# Mutating a nanobody against a bacterial addiction module antidote protein

The surface covered by this nanobody was a mostly helical face of a bacterial addiction module antidote protein, where aromatic and aliphatic side chains lay among acidic ones.

Target sequence: MKHMTDYESDLHEWLKSPKNAAAYLNAVLEEGDKSAMLLALREVAQANGGMAAIAERSHVKRESLYQMLSKRGNPELTSLFNVLHGMGLTITIQPMQKVEA

Starting nanobody: QVQLQESGGGLVQPGGSLRLSCAASGFISARSSLSWVRQAPGEGREWVSDILIAGDPTFYADSVKGRFTIARDNVKNTLYLLMDSLKSDDTAVYYCARRKRDAWGGLGDYDHWGQGTQVTVSS

The two are predicted to dock like this:
Amino acid sequence: MKHMTDYESDLHEWLKSPKNAAAYLNAVLEEGDKSAMLLALREVAQANGGMAAIAERSHVKRESLYQMLSKRGNPELTSLFNVLHGMGLTITIQPMQKVEA
Amino acid sequence: QVQLQESGGGLVQPGGSLRLSCAASGFISARSSLSWVRQAPGEGREWVSDILIAGDPTFYADSVKGRFTIARDNVKNTLYLLMDSLKSDDTAVYYCARRKRDAWGGLGDYDHWGQGTQVTVSS
Repeated sequence: MKHMTDYESDLHEWLKSPKNAAAYLNAVLEEGDKSAMLLALREVAQANGGMAAIAERSHVKRESLYQMLSKRGNPELTSLFNVLHGMGLTITIQPMQKVEA
Repeated sequence: QVQLQESGGGLVQPGGSLRLSCAASGFISARSSLSWVRQAPGEGREWVSDILIAGDPTFYADSVKGRFTIARDNVKNTLYLLMDSLKSDDTAVYYCARRKRDAWGGLGDYDHWGQGTQVTVSS
């Protein structure tokens, strides 16, 4: 049952776009906080059909997806790739941006 | 240690415009939102608008859509609310606030508030 404001509903709609989901995830990833990134991935999964649907598309068990996309999760790299591909996303590597003086 | 300070409130006529500013100091993480929240006399606080730091999407309450615009200037670390087509029921104290998303992906409670700036719309 949802006690969601119009804001939460609009955010979920915004995250349905792969371009927006990527922007969101990349901004979170730049902070280097694994737990925050895993929770952000859960948010994108919830916006894109829900955890059950993403688990099916990613070929992982639903329980495993919930555990890996949690604050204490530590997904194997292959599992992470499968989940991202199930969301229509991929990873690219870029050089670290310069640190301001 | 986040600090928020609003300014730009005042008295305007119906149909007028006003721009509010919120100077922010301190680090604001990517899963945070900066919000405008207002409180009319004798009423509870009403969410007006949010901007999420990650990706800069903007969100508005139905009561202000099409009339208000939220924006952020990363260089000045300042949040703005541009208010157009003001009505008498927009009269309120406007607060700048910060909230983080909770562990379930929902909205967390506001954990930092400014002191507020008064907006009065009257003929």

All structures were computed models, and all binding outcomes were predictions drawn from them rather than measurements. Numbering ran sequentially along each chain, without an antibody scheme.

Initially, binder S33, W47, D50, F59 and L107 surrounded target Y7, while binder R31 and R101 formed salt bridges with target E43. Each mutant was built from and compared with the template, meaning the best design so far.

## D to E at position 50, A to P at position 103

In the binder's loops, D50 (CDR2) lay against target Y7, and A103 (CDR3) grazed target L39. With both mutations, the modelled complex seemed more tightly bound, and this mutant became the template.

Binder E50 stayed against target Y7, P103 settled onto target L39, and R31 gained a hydrogen bond to target Y24. Proline may have stiffened the loop while adding nonpolar contact, but neither mutation was tested alone.

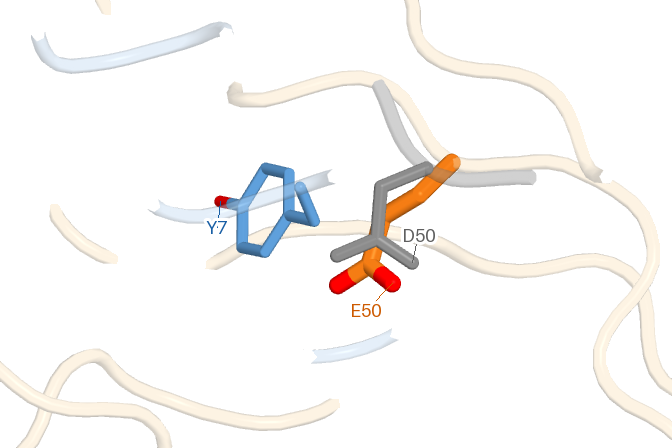
D to E at position 50 near target Y7, with the old side chain gray, the new one orange and the target blue. These views use one predicted model apiece and draw its polar contacts as dashes; only those that persist from model to model count as bonds in the text.

## A to F at position 54, G to K at position 105

Binder A54 (CDR2) touched target Y24, whereas G105 (CDR3) had no lasting partner. Binding was expected to decrease sharply relative to the template.

The mutant could not be placed reliably. Phenylalanine may have been too bulky beside target Y24, or the loop may have needed glycine's flexibility.

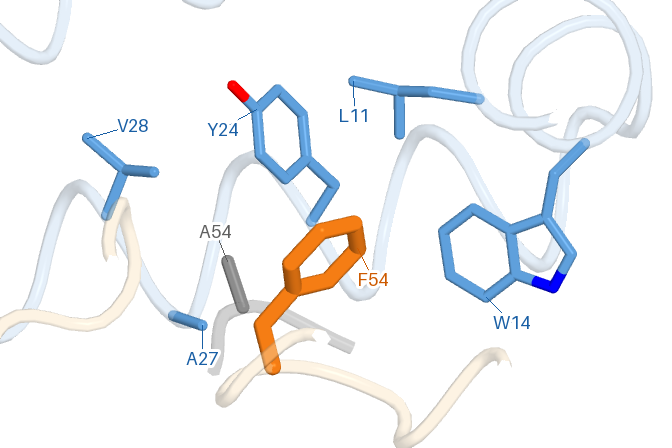
A to F at position 54, with target W14, Y24 and V28.

## R to F at position 31, F to L at position 59

Binder R31 (CDR1) touched target V28 and A36, hydrogen-bonded to target Y24 and paired with target E43. Binder F59 (CDR2) covered target Y7, D10 and L11. Predicted binding worsened greatly.

No dependable arrangement emerged. Losing arginine's polar bonds, the broad ring at position 59, or both could have been responsible.

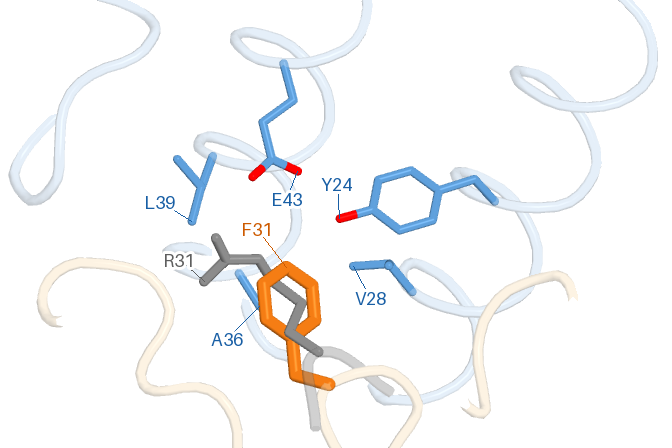
R to F at position 31, with target Y24, V28, A36 and E43.

## P to L at position 57, R to K at position 99

Binder P57 (CDR2) rested on target W14, and R99 (CDR3) made no consistent contact. The computed change in binding was a decrease.

The new contacts were uncertain. Proline often sits well against tryptophan, a fit that leucine may have disturbed, although the lysine could also have mattered.

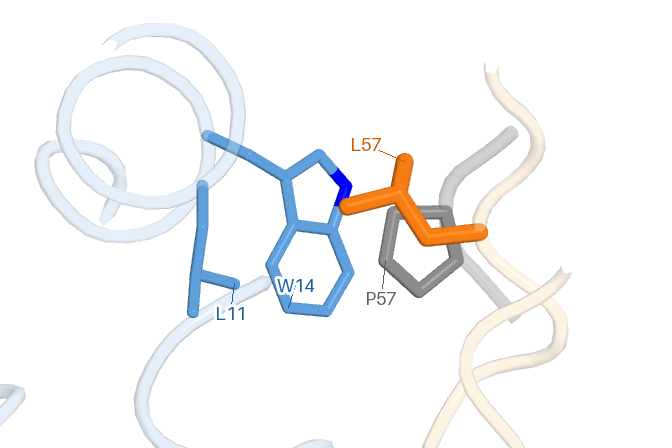
P to L at position 57, with target L11 and W14.

## E to D at position 50, D to G at position 56

In CDR2, binder E50 touched target Y7, while D56 had no regular partner. With these mutations, the modelled complex seemed more loosely bound.

Binder D50 still met target Y7 and G56 gained nothing, so the contacts did not explain the decline.

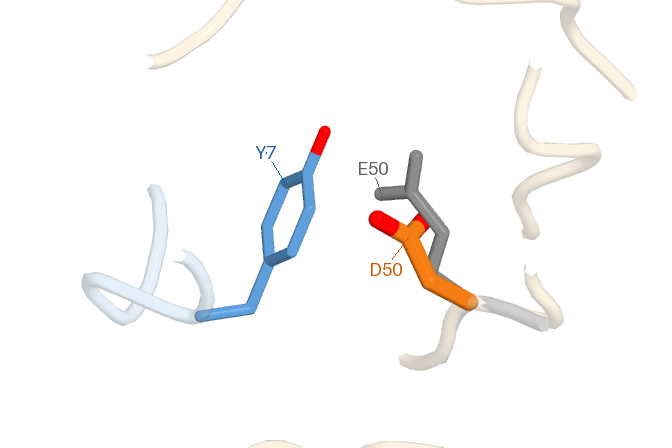
E to D at position 50, beside target Y7.

## L to H at position 107, Y to F at position 110

In CDR3, binder L107 touched target Y7 and made a backbone hydrogen bond to target E8; binder Y110 had no stable contact. Binding was expected to stay about level with the template, which was retained.

Binder H107 lay against target E8 and hydrogen-bonded to it, while binder F110 remained unengaged. Gains elsewhere, including binder F59 on target W14, perhaps offset losses such as binder L52 leaving target L11.

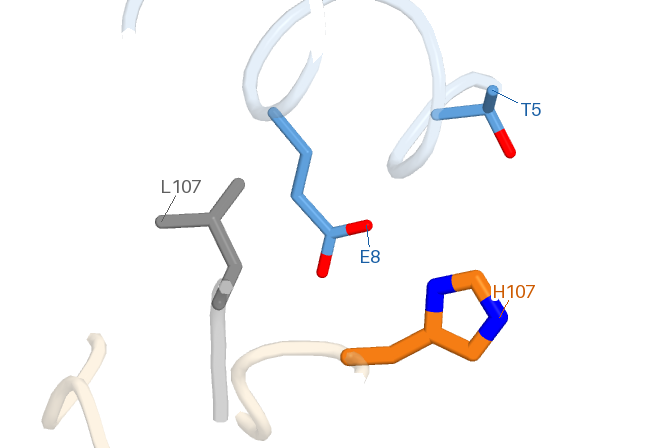
L to H at position 107 near target T5 and E8, with the old binder overlaid on the new pose.

## G to A at position 55, R to Y at position 101

Binder G55 (CDR2) skimmed target W14, A23 and A27. Binder R101 (CDR3) touched target L11 and formed salt bridges with target E8 and E43. Predicted binding improved, and both mutations entered the template.

Binder A55 nestled against target W14 and A23. Binder Y101 contacted both glutamates, hydrogen-bonding to target E8. Elsewhere, binder F59 reached target W14, and R31 met target L39 but lost its hydrogen bond to target Y24. Better packing from the pair plausibly outweighed the lost polar bonds.

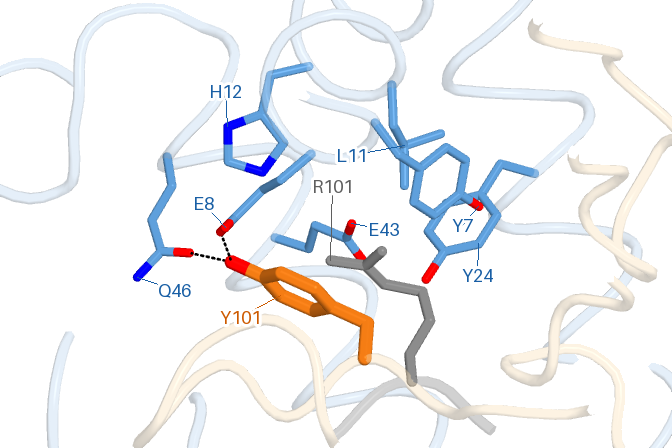
R to Y at position 101, with target E8, L11, E43 and Q46.

## R to K at position 31, F to M at position 59

Binder R31 lay along target V28, A36 and L39, and binder F59 spanned target Y7, D10, L11 and W14. The computed effect was a large decrease in binding.

No trustworthy placement was found. Lysine kept the charge and methionine the nonpolar character, suggesting that shape mattered at one or both sites.

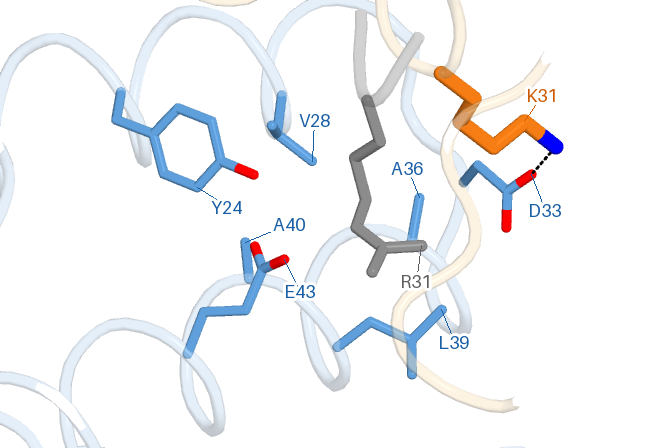
R to K at position 31, with target V28, A36 and L39.

## S to Y at position 29, F to L at position 59

Binder S29 (CDR1) brushed target E31, while F59 covered the target patch from Y7 to W14. With this pair, the modelled complex seemed far more loosely bound.

Its geometry was unresolved. Leucine at position 59 had now fared poorly alongside different mutations, hinting that the ring was needed, though the bulky tyrosine may have contributed.

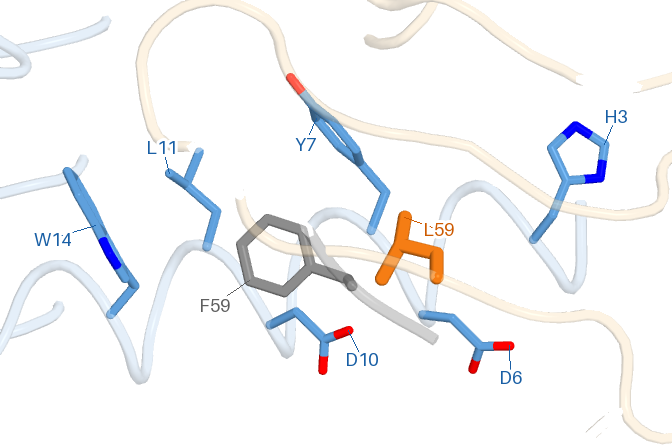
F to L at position 59, with target Y7, D10, L11 and W14.

## S to N at position 29, L to V at position 52

Binder S29 scarcely reached target E31, and L52 (CDR2) leaned on target Y24. Binding was expected to decrease relative to the template.

Binder N29 remained marginal, while V52 contacted target Y7 and L11 instead of Y24. The shorter valine probably lacked the reach for a useful contact.

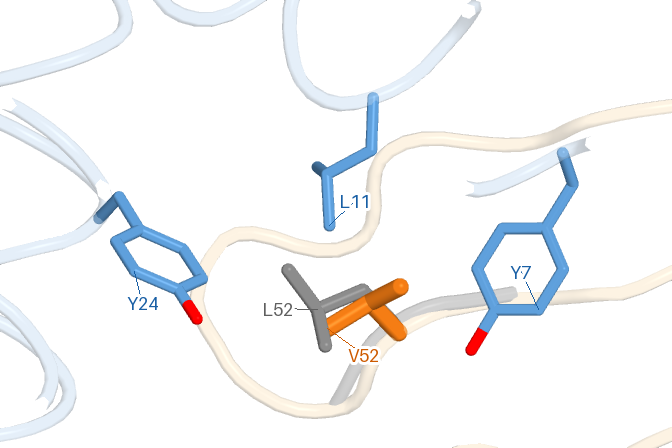
L to V at position 52, with target Y7, L11 and Y24.

## E to I at position 50, L to N at position 107

Binder E50 and L107 both pressed against target Y7. Predicted binding worsened markedly.

Binder I50 kept that contact, but N107 only grazed target E8. Despite some gains elsewhere, binder A30, R31 and L52 lost their respective contacts with target V28, L39 and Y24. Poorer enclosure of target Y7 may have unsettled the wider interface.

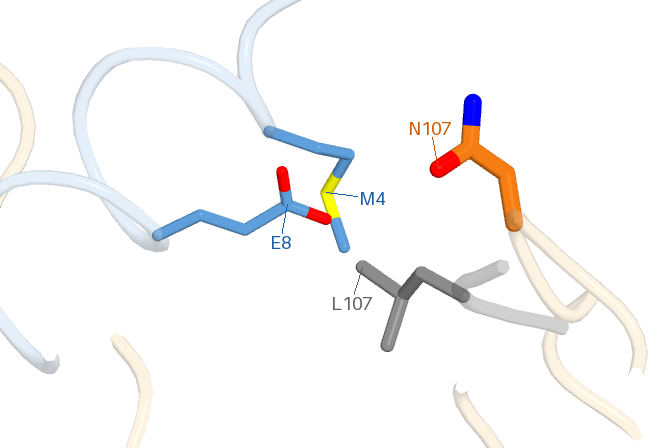
L to N at position 107 near target M4 and E8, with the old binder overlaid on the new pose.

## W to D at position 104, L to R at position 107

In CDR3, binder W104 rested on target R42 and S70, and binder L107 on target Y7. The computed change in binding was an increase, and this mutant became the template.

Binder D104 had no persistent partner, and Y101 let go of target E8. Binder R107, however, stretched across target Y7, E8 and L11, with a backbone hydrogen bond to target E8, a hydrogen bond to target Y24 and a salt bridge with target E43. Arginine's long stem and charged tip likely suited this partly nonpolar, partly acidic site, although its effect was not isolated.

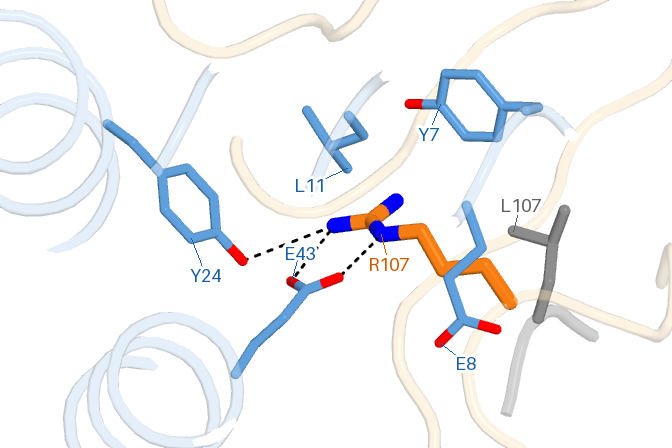
L to R at position 107, with target Y7, E8, L11, Y24 and E43.

## E to D at position 50, Y to R at position 101

Binder E50 touched target Y7, while Y101 lay on target L39 and E43 and hydrogen-bonded to target Q46. With both reversions, the modelled complex seemed much more loosely bound.

Binder D50 still met target Y7, and R101 formed salt bridges with target E8 and E43. More bridges appeared elsewhere, but CDR1 lost packing against target Y24, A27 and E31. Charge pairs, which must shed water to form, apparently could not replace a close fit.

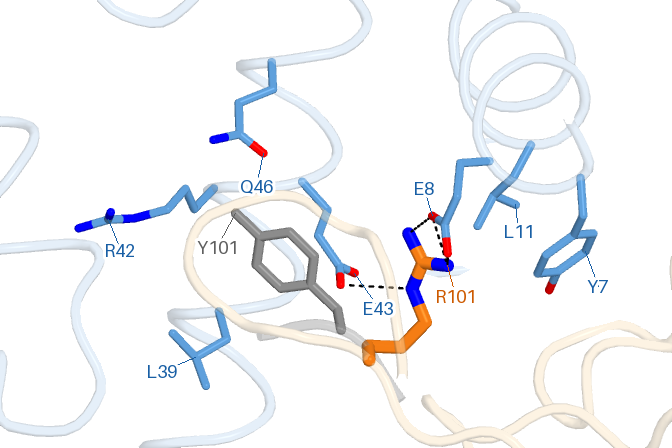
Y to R at position 101, with target E8, L39, E43 and Q46.

## S to R at position 33, L to A at position 52

Binder S33 (CDR1) touched and hydrogen-bonded to target Y7, and L52 contacted target Y24. Binding was expected to fall far below that of the template.

The nanobody shifted, leaving its R33 only glancing off target E8 and L11, and its A52 off target L11. Arginine may have crowded a site suited to serine, while alanine may have left a gap.

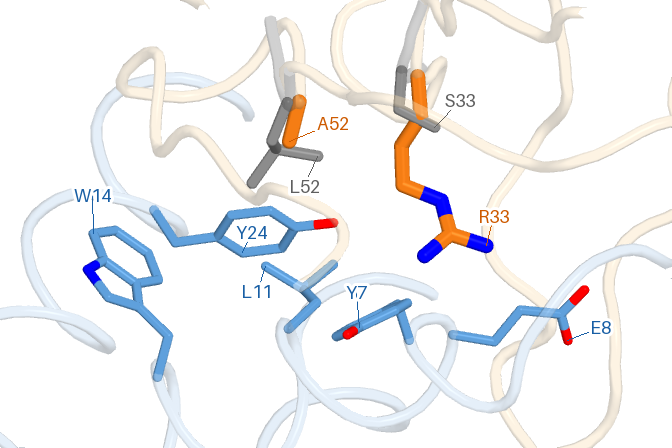
S to R at position 33 and L to A at position 52, with target Y7, E8, L11 and Y24.

## S to N at position 29, F to M at position 59

Binder S29 lightly touched target E31, and F59 covered target Y7, D10, L11 and W14. Predicted binding worsened severely.

No convincing complex formed in the model. An earlier mutant with binder N29 had kept a defined placement, so losing the ring was the likelier cause.

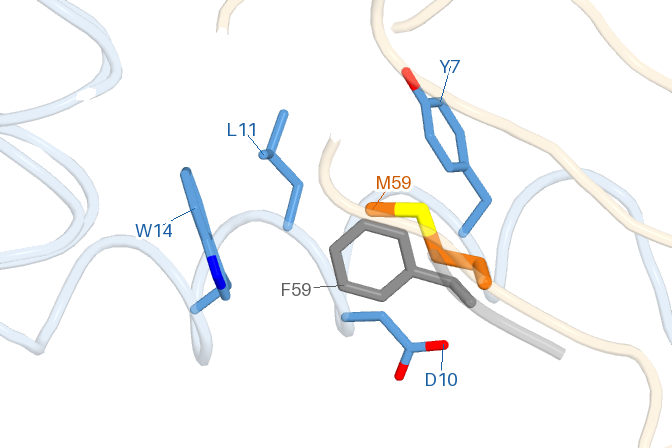
F to M at position 59, with target Y7, D10, L11 and W14.

## R to E at position 31, L to D at position 52

Binder R31 contacted target Y24, A36 and L39, and binder L52 also met target Y24. The computed result was a steep decrease in binding.

The nanobody's position was uncertain. Two new carboxylates probably suited neither the nonpolar patch nor its acidic surroundings.

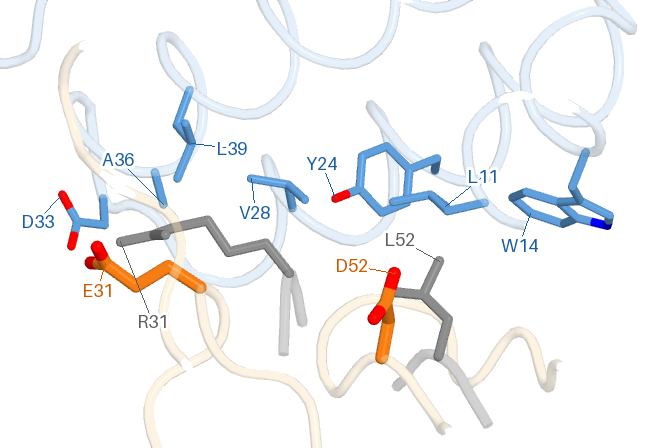
R to E at position 31 and L to D at position 52, with target Y24, A36 and L39.

## The final design and what the predictions favored

Best design overall: QVQLQESGGGLVQPGGSLRLSCAASGFISARSSLSWVRQAPGEGREWVSEILIAADPTFYADSVKGRFTIARDNVKNTLYLLMDSLKSDDTAVYYCARRKYDPDGGRGDYDHWGQGTQVTVSS

It carried D to E at position 50, G to A at position 55, R to Y at position 101, A to P at position 103, W to D at position 104 and L to R at position 107. It was predicted to bind far better than the starting nanobody, with a confidently modelled interface.

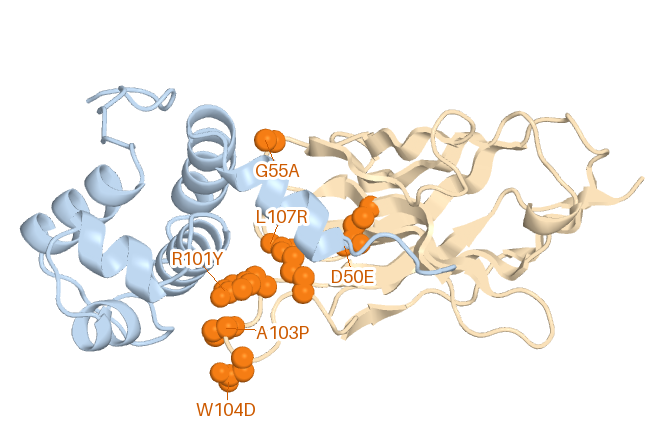
The final complex, with the target pale blue, the binder pale orange and side chains that differ from the start as orange spheres.

Because mutations came in pairs, preferences at single positions remained inferences. The predictions favored enclosing target Y7 with binder residues: a small hydrogen-bonding S33, the framework's W47, glutamate at 50 and an aromatic F59 that also reached target L11 and W14. They favored long R31 and nonpolar L52 against target Y24, with compact alanines at binder positions 54 and 55 and proline at 57. In CDR3, they favored Y101 and P103 against target L39, and R107 reaching from target Y7 to target E43.

The predictions disfavored mutants that replaced binder F59 or R31, shortened L52, or added bulk at positions 33 or 54. Extra salt bridges at the expense of packing also fared poorly, so the modelled target seemed to reward positive charge most when it came with a close fit.